Student: What surface does this minibinder cover on its target, 6,7-dimethyl-8-ribityllumazine synthase from Lawsonia intracellularis?

Target: MGQLNVIEGHYDASGLRFAILASRFNDFVVDRLISGSIDCILRHGGTKENITIVRVAGAMELPLVCKKLSLTSKFDGIIILGAIIRGSTPHFDYVASEATKGVVNVSLQTDVPIGFGVLTTDTIEQAIERAGSKAGNKGSDATLAVLESIRVIQKIS

Starting binder: SEALRAALMAGAREFFAKAPTMSEEDAQAFFDDLEERFGGSEDGRDIIEFLKSYFKHVLRQRNQ

Predicted structure:
């Protein structure tokens, strides 16, 4: 049995600078995602001084502002947060698809890891399950993915 | 427990259905009931806090 070559990251957030870009629409959900993201960074050795929070109106604004943030060279990682809930978000299918495509397109144009923590759910109840204070927080999950990606990319370079 | 969490989520669903037309007094009574029944656990307190935040959102939408 041969040994595989494996490049793995880790979750150490110390010394890293983050932007949390969060939409205001469905703020009762998004504010909890922001808290989850901040908690994840702090629990992994980050500091509040290295976290910048940027608010925009809705998910449609996320791609452009994300691109602007990535071009500043001020951030080691960007976490994108939003909540798109069927019935409370006009044009649900369109908003969910275009926000996702826009952020993916930006991520391919920059060397800054971008975490996608935008909830797309059919009900508010589903959003509760993904925005929990202890477990099941999409903001925390997206942040953890960014932490790992930063360290994976460092090992590739 | 699963049974306790299922009851809590059923309460949350009832609140979501009623909240658009609920008075602040009725909402407070609803929160007080949930706090008595579920406030002893972290999960219960977390969901109740979420419902309170949601009600503030509902109130803002009424006052637009």
């Amino acid at each position: 049995m041969g040994q595989l070559n494996v490049i793995e990251g880790h979750y150490d957030a110390s010394g890293l600078r983050f932007a949390i870009l969060a939409s205001r629409f469905n703020d009762f959900v998004v504010d909890r995602l922001i808290s989850g993201s901040i908690d994840c960074i702090l629990r992994h050795g980050g500091t509040k001084e290295n976290i910048t929070i940027v608010r925009v109106a809705g998910a449609m604004e996320l791609p452009l502002v994300c691109k602007k943030l990535s071009l500043t060279s001020k951030f080691d990682g960007i976490i994108i947060l939003g909540a798109i809930i069927r019935g409370s978000t006009p044009h649900f299918d369109y908003v969910a698809s275009e926000a996702t495509k826009g952020v993916v397109n930006v991520s391919l144009q920059t060397d800054v890891p971008i975490g996608f923590g935008v909830l797309t759910t059919d009900t508010i109840e589903q959003a509760i399950e993904r925005a929990g204070s202890k477990a099941g927080n999409k903001g925390s999950d997206a942040t953890l993915a960014v932490l790992e990606s930063i360290r994976v990319i460092q090992k590739i370079s | 427990s699963e049974a306790l969490r299922a009851a809590l989520m059923a309460g949350a669903r009832e609140f979501f259905a009623k909240a658009p037309t609920m008075s602040e007094e009725d909402a407070q009574a609803f929160f007080d009931d949930l706090e008595e029944r579920f406030g002893g656990s972290e999960d219960g307190r977390d969901i109740i806090e979420f419902l309170k935040s949601y009600f503030k959102h509902v109130l803002r939408q009424r006052n637009q």

Tutor: A mostly helical patch, where the target's hydrophobic Phe28, Ile124 and Ile128 lie among its charged Asp27, Arg32, Glu125, Glu129 and Lys134. The 64-residue binder meets it with helices 1 and 3. All structures and outcomes here are computed, and none is confirmed by experiment.

Student: Is the first round, R13K/D46N, expected to enhance or reduce the binder's affinity?

Tutor: It is expected to reduce it. Originally, Arg13 in binder helix 1 rests against target Glu125, while Asp46 in helix 3 forms a salt bridge with target Arg32 and a hydrogen bond to target Ser133. Lysine keeps the positive charge and asparagine removes the negative one, but the variant has no reliable placement to show which matters.

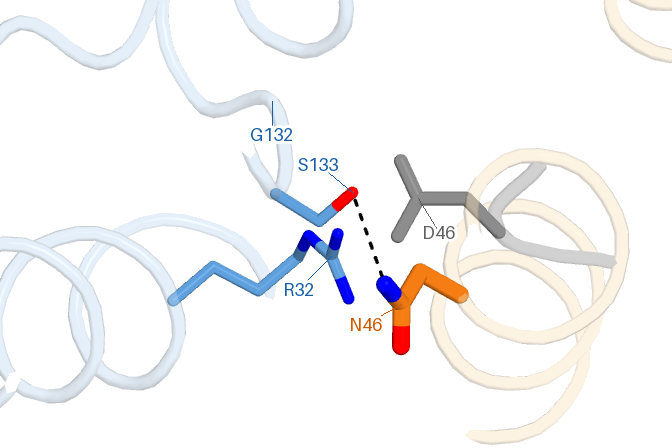
D46N near target Arg32, Gly132 and Ser133, with the old side chain gray, the new one orange and target residues blue. Only one of the repeated predictions is pictured each time, with dashes for its possible hydrogen bonds; some don't hold up in repeat predictions, and the text doesn't count them.

Student: Could D46N/F50I/H57Y give a tighter hold?

Tutor: No, a looser hold than the start's is predicted. In binder helix 3, Phe50 lies against target Phe28, Val29, Arg32 and Ile128, and His57 meets target Phe28. Isoleucine is smaller than phenylalanine and tyrosine larger than histidine, but where they settle is uncertain.

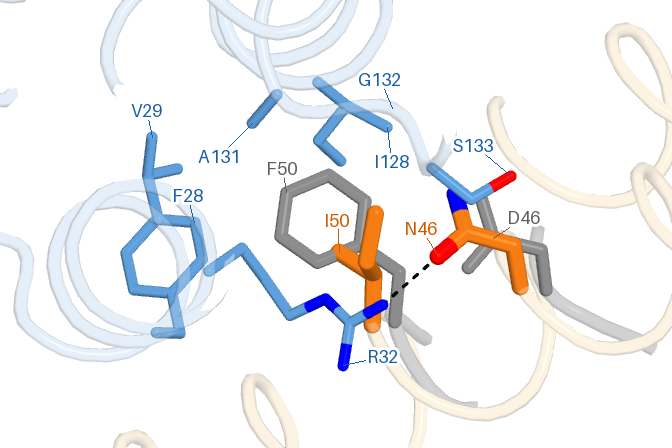
F50I and D46N beside target Phe28, Arg32 and Ile128.

Student: Does it bind better with R13S/F16M/D46N/R60A?

Tutor: No, predicted binding is worse, with no dependable pose. The binder gives up the Phe16 ring, which covers target Ile124, Glu125 and Ile128, and the Arg60 charge, which pairs with target Asp27. Together with the other substitutions, that may remove too much.

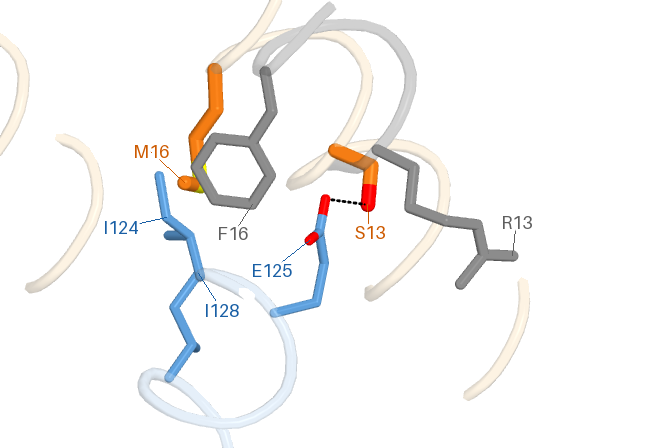
F16M and R13S beside target Ile124, Glu125 and Ile128.

Student: Is F50I/H57K likely to make it stickier?

Tutor: No, it is predicted to be less sticky. Both original binder rings touch target Phe28, so replacing them together may leave it poorly covered, though the new arrangement is unresolved.

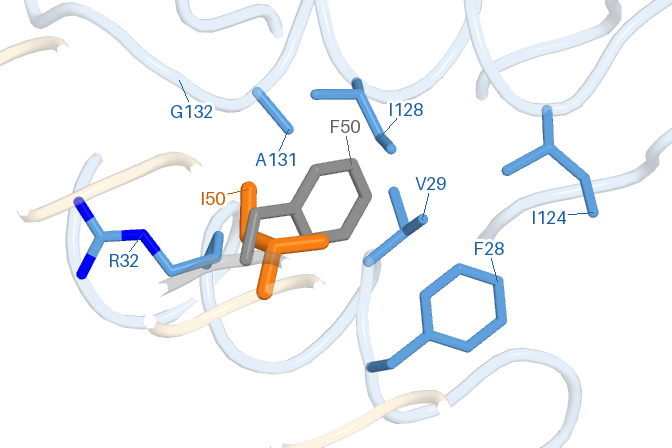
F50I among target Phe28, Val29, Arg32 and Ile128.

Student: Should E42Y/D46N/F50Y/Y54R raise or lower affinity?

Tutor: It is expected to lower it, and the docking is uncertain. Binder helix 3 loses the charges that pair Glu42 with target Lys134 and Asp46 with target Arg32. Arginine also seems a poor replacement for binder Tyr54, which lies on the target's hydrophobic Phe28 and Ile124.

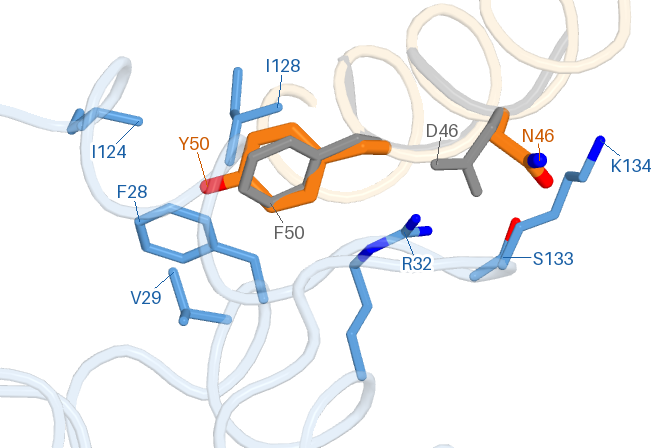
F50Y and D46N overlaid on the earlier pose, near target Phe28, Arg32 and Ser133.

Student: Could F16A/E42R tighten the hold?

Tutor: No, the modelled hold stays similar, so the start remains the best design so far. Binder Ala16 only grazes target Glu125, binder Arg42 finds no lasting partner, and binder Arg5 loses its salt bridge to target Glu129. The old contacts appear dispensable in this setting.

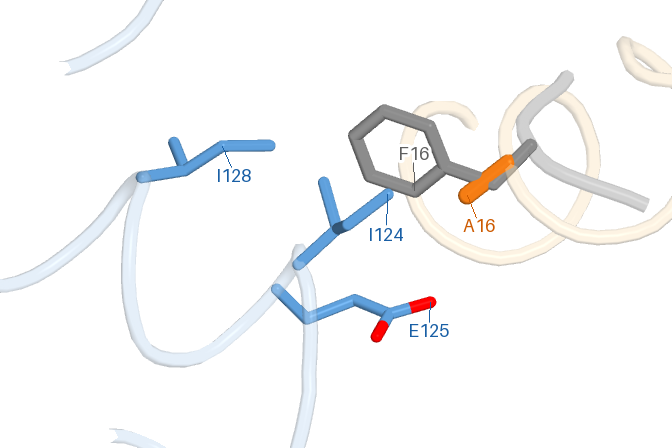
F16A facing target Ile124, Glu125 and Ile128.

Student: Is binding better with R13K/D46N/F50G/H57Y?

Tutor: No, it is predicted to be worse, without a trustworthy pose. Glycine leaves binder position 50 no side chain for the hydrophobic patch and may also destabilize helix 3.

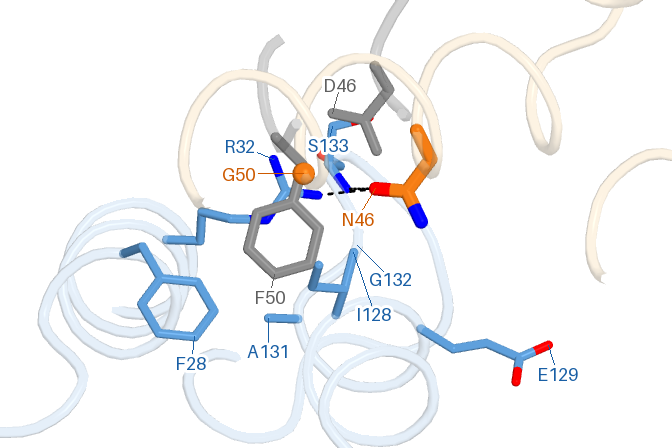
D46N and F50G near target Phe28, Arg32 and Ile128.

Student: Is R13Y/F16L/D46L/S53N likely to be stickier?

Tutor: No, less sticky by prediction. Binder Leu46 cannot offer target Arg32 a polar side chain, which may hurt. Binder Ser53 originally just brushes target Phe28. With no settled placement, the individual effects stay unclear.

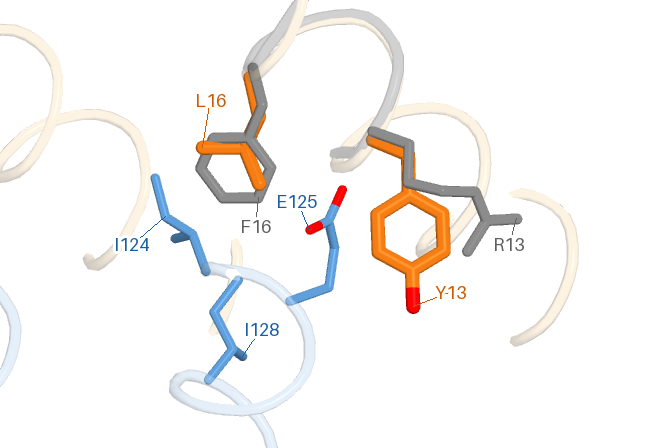
F16L and R13Y overlaid on the earlier pose, by target Ile124, Glu125 and Ile128.

Student: Is F16V/D46N/F50I/K52R expected to enhance or reduce affinity?

Tutor: It is expected to enhance it greatly, and becomes the best design so far. Binder Asn46 hydrogen-bonds to target Arg32 and the backbone of target Gly132, while binder Asp43 gains a hydrogen bond to the backbone of target Lys134. Binder Ile50 keeps target Phe28, Arg32 and Ile128 and trades Val29 for Ala131. Binder Val16 touches target Ile124, and binder Arg52 has no stable contact.

Smaller hydrophobic side chains may let the helices seat better. Yet D46N and F50I also appear together in a losing round, so the credit belongs to the combination.

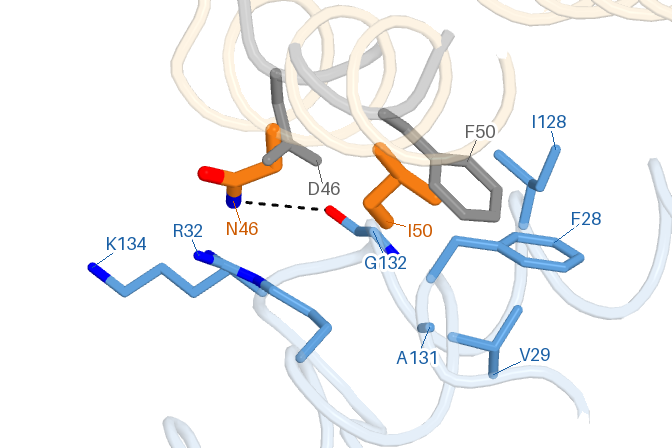
F50I and D46N with target Phe28, Arg32, Ala131 and Gly132.

Student: Building on that, could N46K/I47T give a tighter hold?

Tutor: No, a far looser one is predicted, with no clear pose. Binder Asn46 and Ile47 both sit against target Gly132. Lysine would bring positive charge near target Arg32, and threonine offers less hydrophobic surface, so either could disturb that fit.

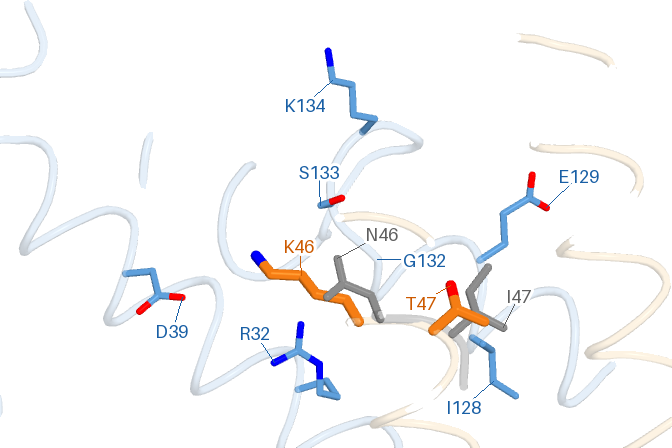
N46K and I47T near target Arg32, Gly132 and Ser133.

Student: Does it bind better with M9R/E42A?

Tutor: No, computed binding is much worse. Binder Met9, in helix 1, lies across target Glu125 and Glu129. Its replacement forms a salt bridge with target Glu129, but binder Arg5 loses that partner, suggesting competition. Binder Ala42 drops the bridge to target Lys134, and binder Ile50 comes off target Phe28.

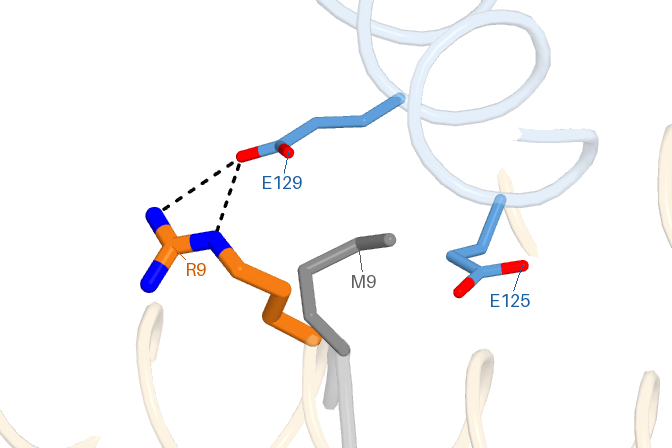
M9R beside target Glu125 and Glu129.

Student: Is R5E/M9L/F31L/I50Y likely to make it stickier?

Tutor: No, it is predicted to be far less sticky and cannot be placed reliably. Binder Glu5 may repel target Glu129, and tyrosine may crowd the space binder Ile50 fills. Phe31, in binder helix 2, has no regular target contact to lose.

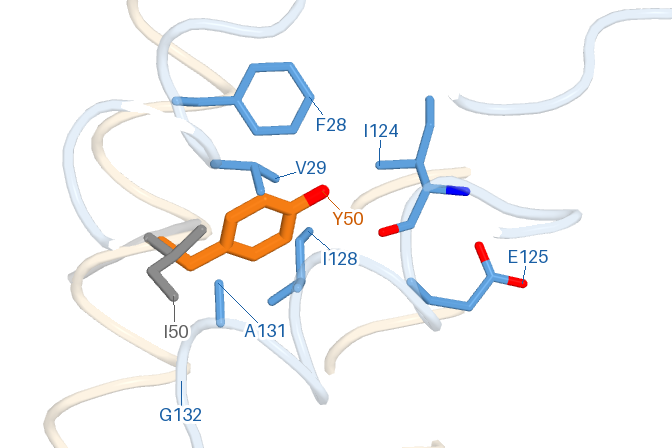
I50Y overlaid on the earlier pose, among target Phe28, Ile128 and Ala131.

Student: Should R5K/V16A/E42D raise or lower affinity?

Tutor: It is expected to lower it sharply. Binder Asp42 keeps the bridge to target Lys134, but binder Lys5 lets go of target Glu129. Binder Ala16 meets target Glu125 instead of Ile124, and binder Met9 loses target Glu125. Even conservative shortening may unsettle helix 1.

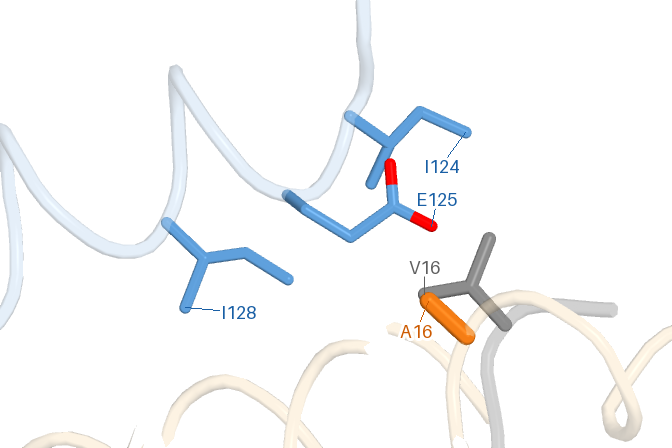
V16A facing target Ile124, Glu125 and Ile128.

Student: Could I50M/S53E/Y54L tighten the hold?

Tutor: No, the modelled hold is looser. Binder Met50 adds target Val29, but binder Glu53 only skims target Phe28 and binder Leu54 misses target Ile124. Binder Arg60 also loses target Asp27. These losses along helix 3 seem to outweigh new contacts from binder Asp43 and Ile47.

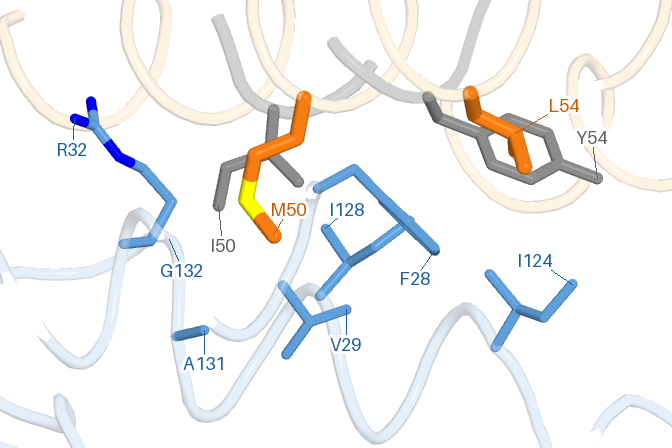
I50M and Y54L with target Phe28, Val29 and Ile124.

Student: Is binding better with R5F/V16L/E42G/L51T?

Tutor: No, it is predicted to be far worse, with an uncertain pose. The binder loses charged partners for target Glu129 and Lys134, and its Leu51, which rests on target Ile128, becomes smaller and more polar. Any of these could contribute.

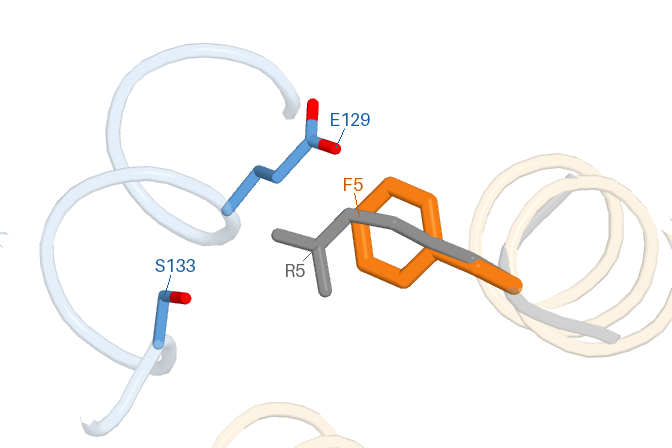
R5F overlaid on the earlier pose, near target Glu129 and Ser133.

Student: Is R13K/S53A/H57Y likely to be stickier?

Tutor: Yes, it is predicted to be stickier and becomes the best design so far. The partners stay the same: target Glu125 for binder Lys13, and target Phe28 for binder Ala53 and Tyr57. Helix-friendly alanine and a larger aromatic ring may suit that phenylalanine, though neither is tested alone.

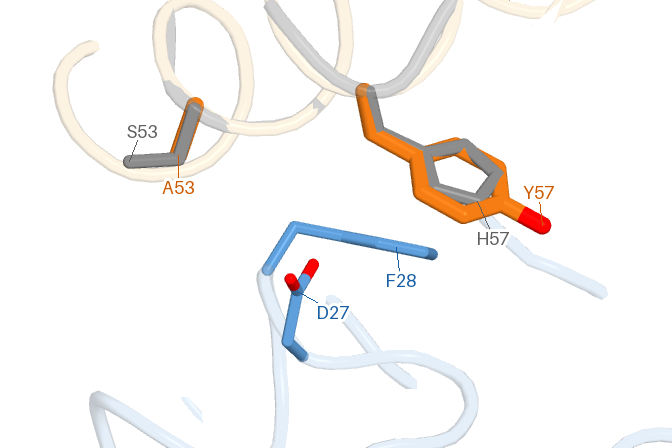
H57Y and S53A beside target Asp27 and Phe28.

Student: Is adding D26E/G44N expected to enhance or reduce affinity?

Tutor: It is expected to enhance it, and both substitutions carry forward. Binder positions 26, in helix 2, and 44, in helix 3, make no lasting target contact before or after, so contacts do not explain the gain.

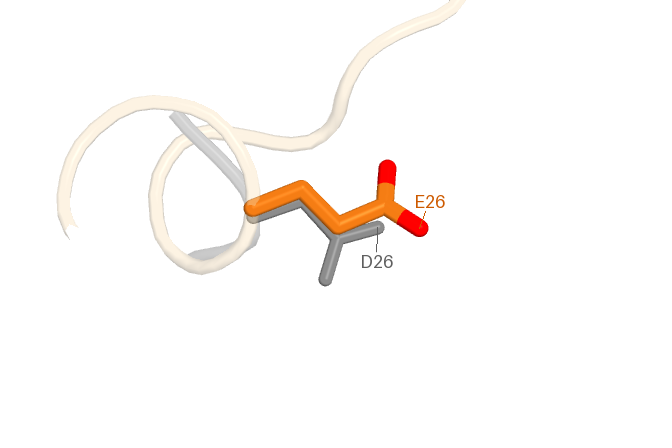
D26E, with no target residue close enough to draw.

Student: Could F31L/E49D/Q61K give a tighter hold?

Tutor: Yes, a tighter hold is predicted, and these are kept too. In binder helix 3, Asp49 just brushes target Arg32, as the glutamate does, while binder positions 31 and 61 stay without a steady partner. Again the contacts offer no explanation.

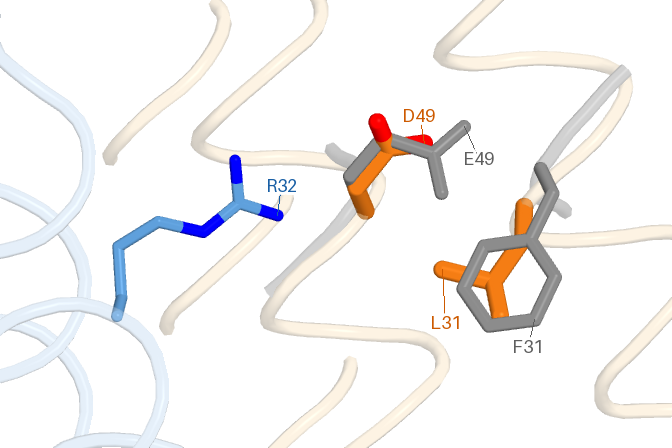
E49D and F31L, shown with target Arg32.

Student: Which design is best overall?

Tutor: That one, predicted to bind far better than the start. It combines F16V/D46N/F50I/K52R, R13K/S53A/H57Y, D26E/G44N and F31L/E49D/Q61K, and its interface is confidently modelled.

Final binder: SEALRAALMAGAKEFVAKAPTMSEEEAQAFLDDLEERFGGSEDNRNIIDILRAYFKYVLRKRNQ

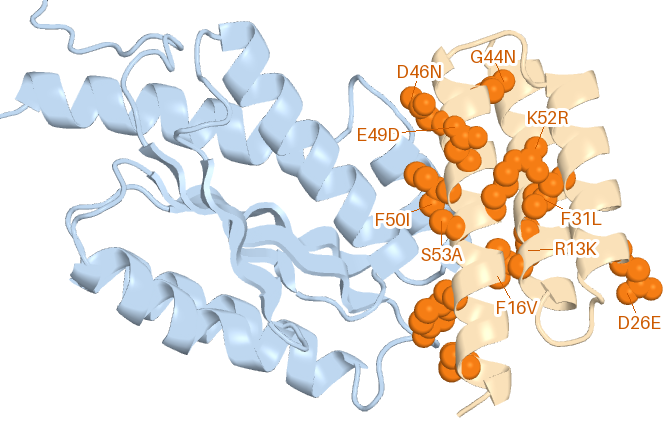
The final complex, with the target pale blue, the binder pale orange and side chains that differ from the start as orange spheres.

Student: So what does this target want from a binder?

Tutor: The predictions favor a hydrophobic binder face of Val16, Ile50, Leu51, Ala53, Tyr54 and Tyr57 over target Phe28, Ile124 and Ile128, with moderate side chains at 16 and 50 and aromatic ones at 54 and 57. Beside it, they favor binder Asn46 and Asp43 hydrogen-bonding to the target backbone at Gly132 and Lys134, with binder Ile47 packed alongside. At the edges, binder Arg5 and Arg60 pair with target Glu129 and Asp27, while binder Met9 and Lys13 lay long side chains against target Glu125.

Once that arrangement is in place, they disfavor combinations that replace binder Arg5, put positive charge at 9 or 46, enlarge 50 or put threonine at 47 or 51. Every round changes several residues, so these are preferences for side chains working together.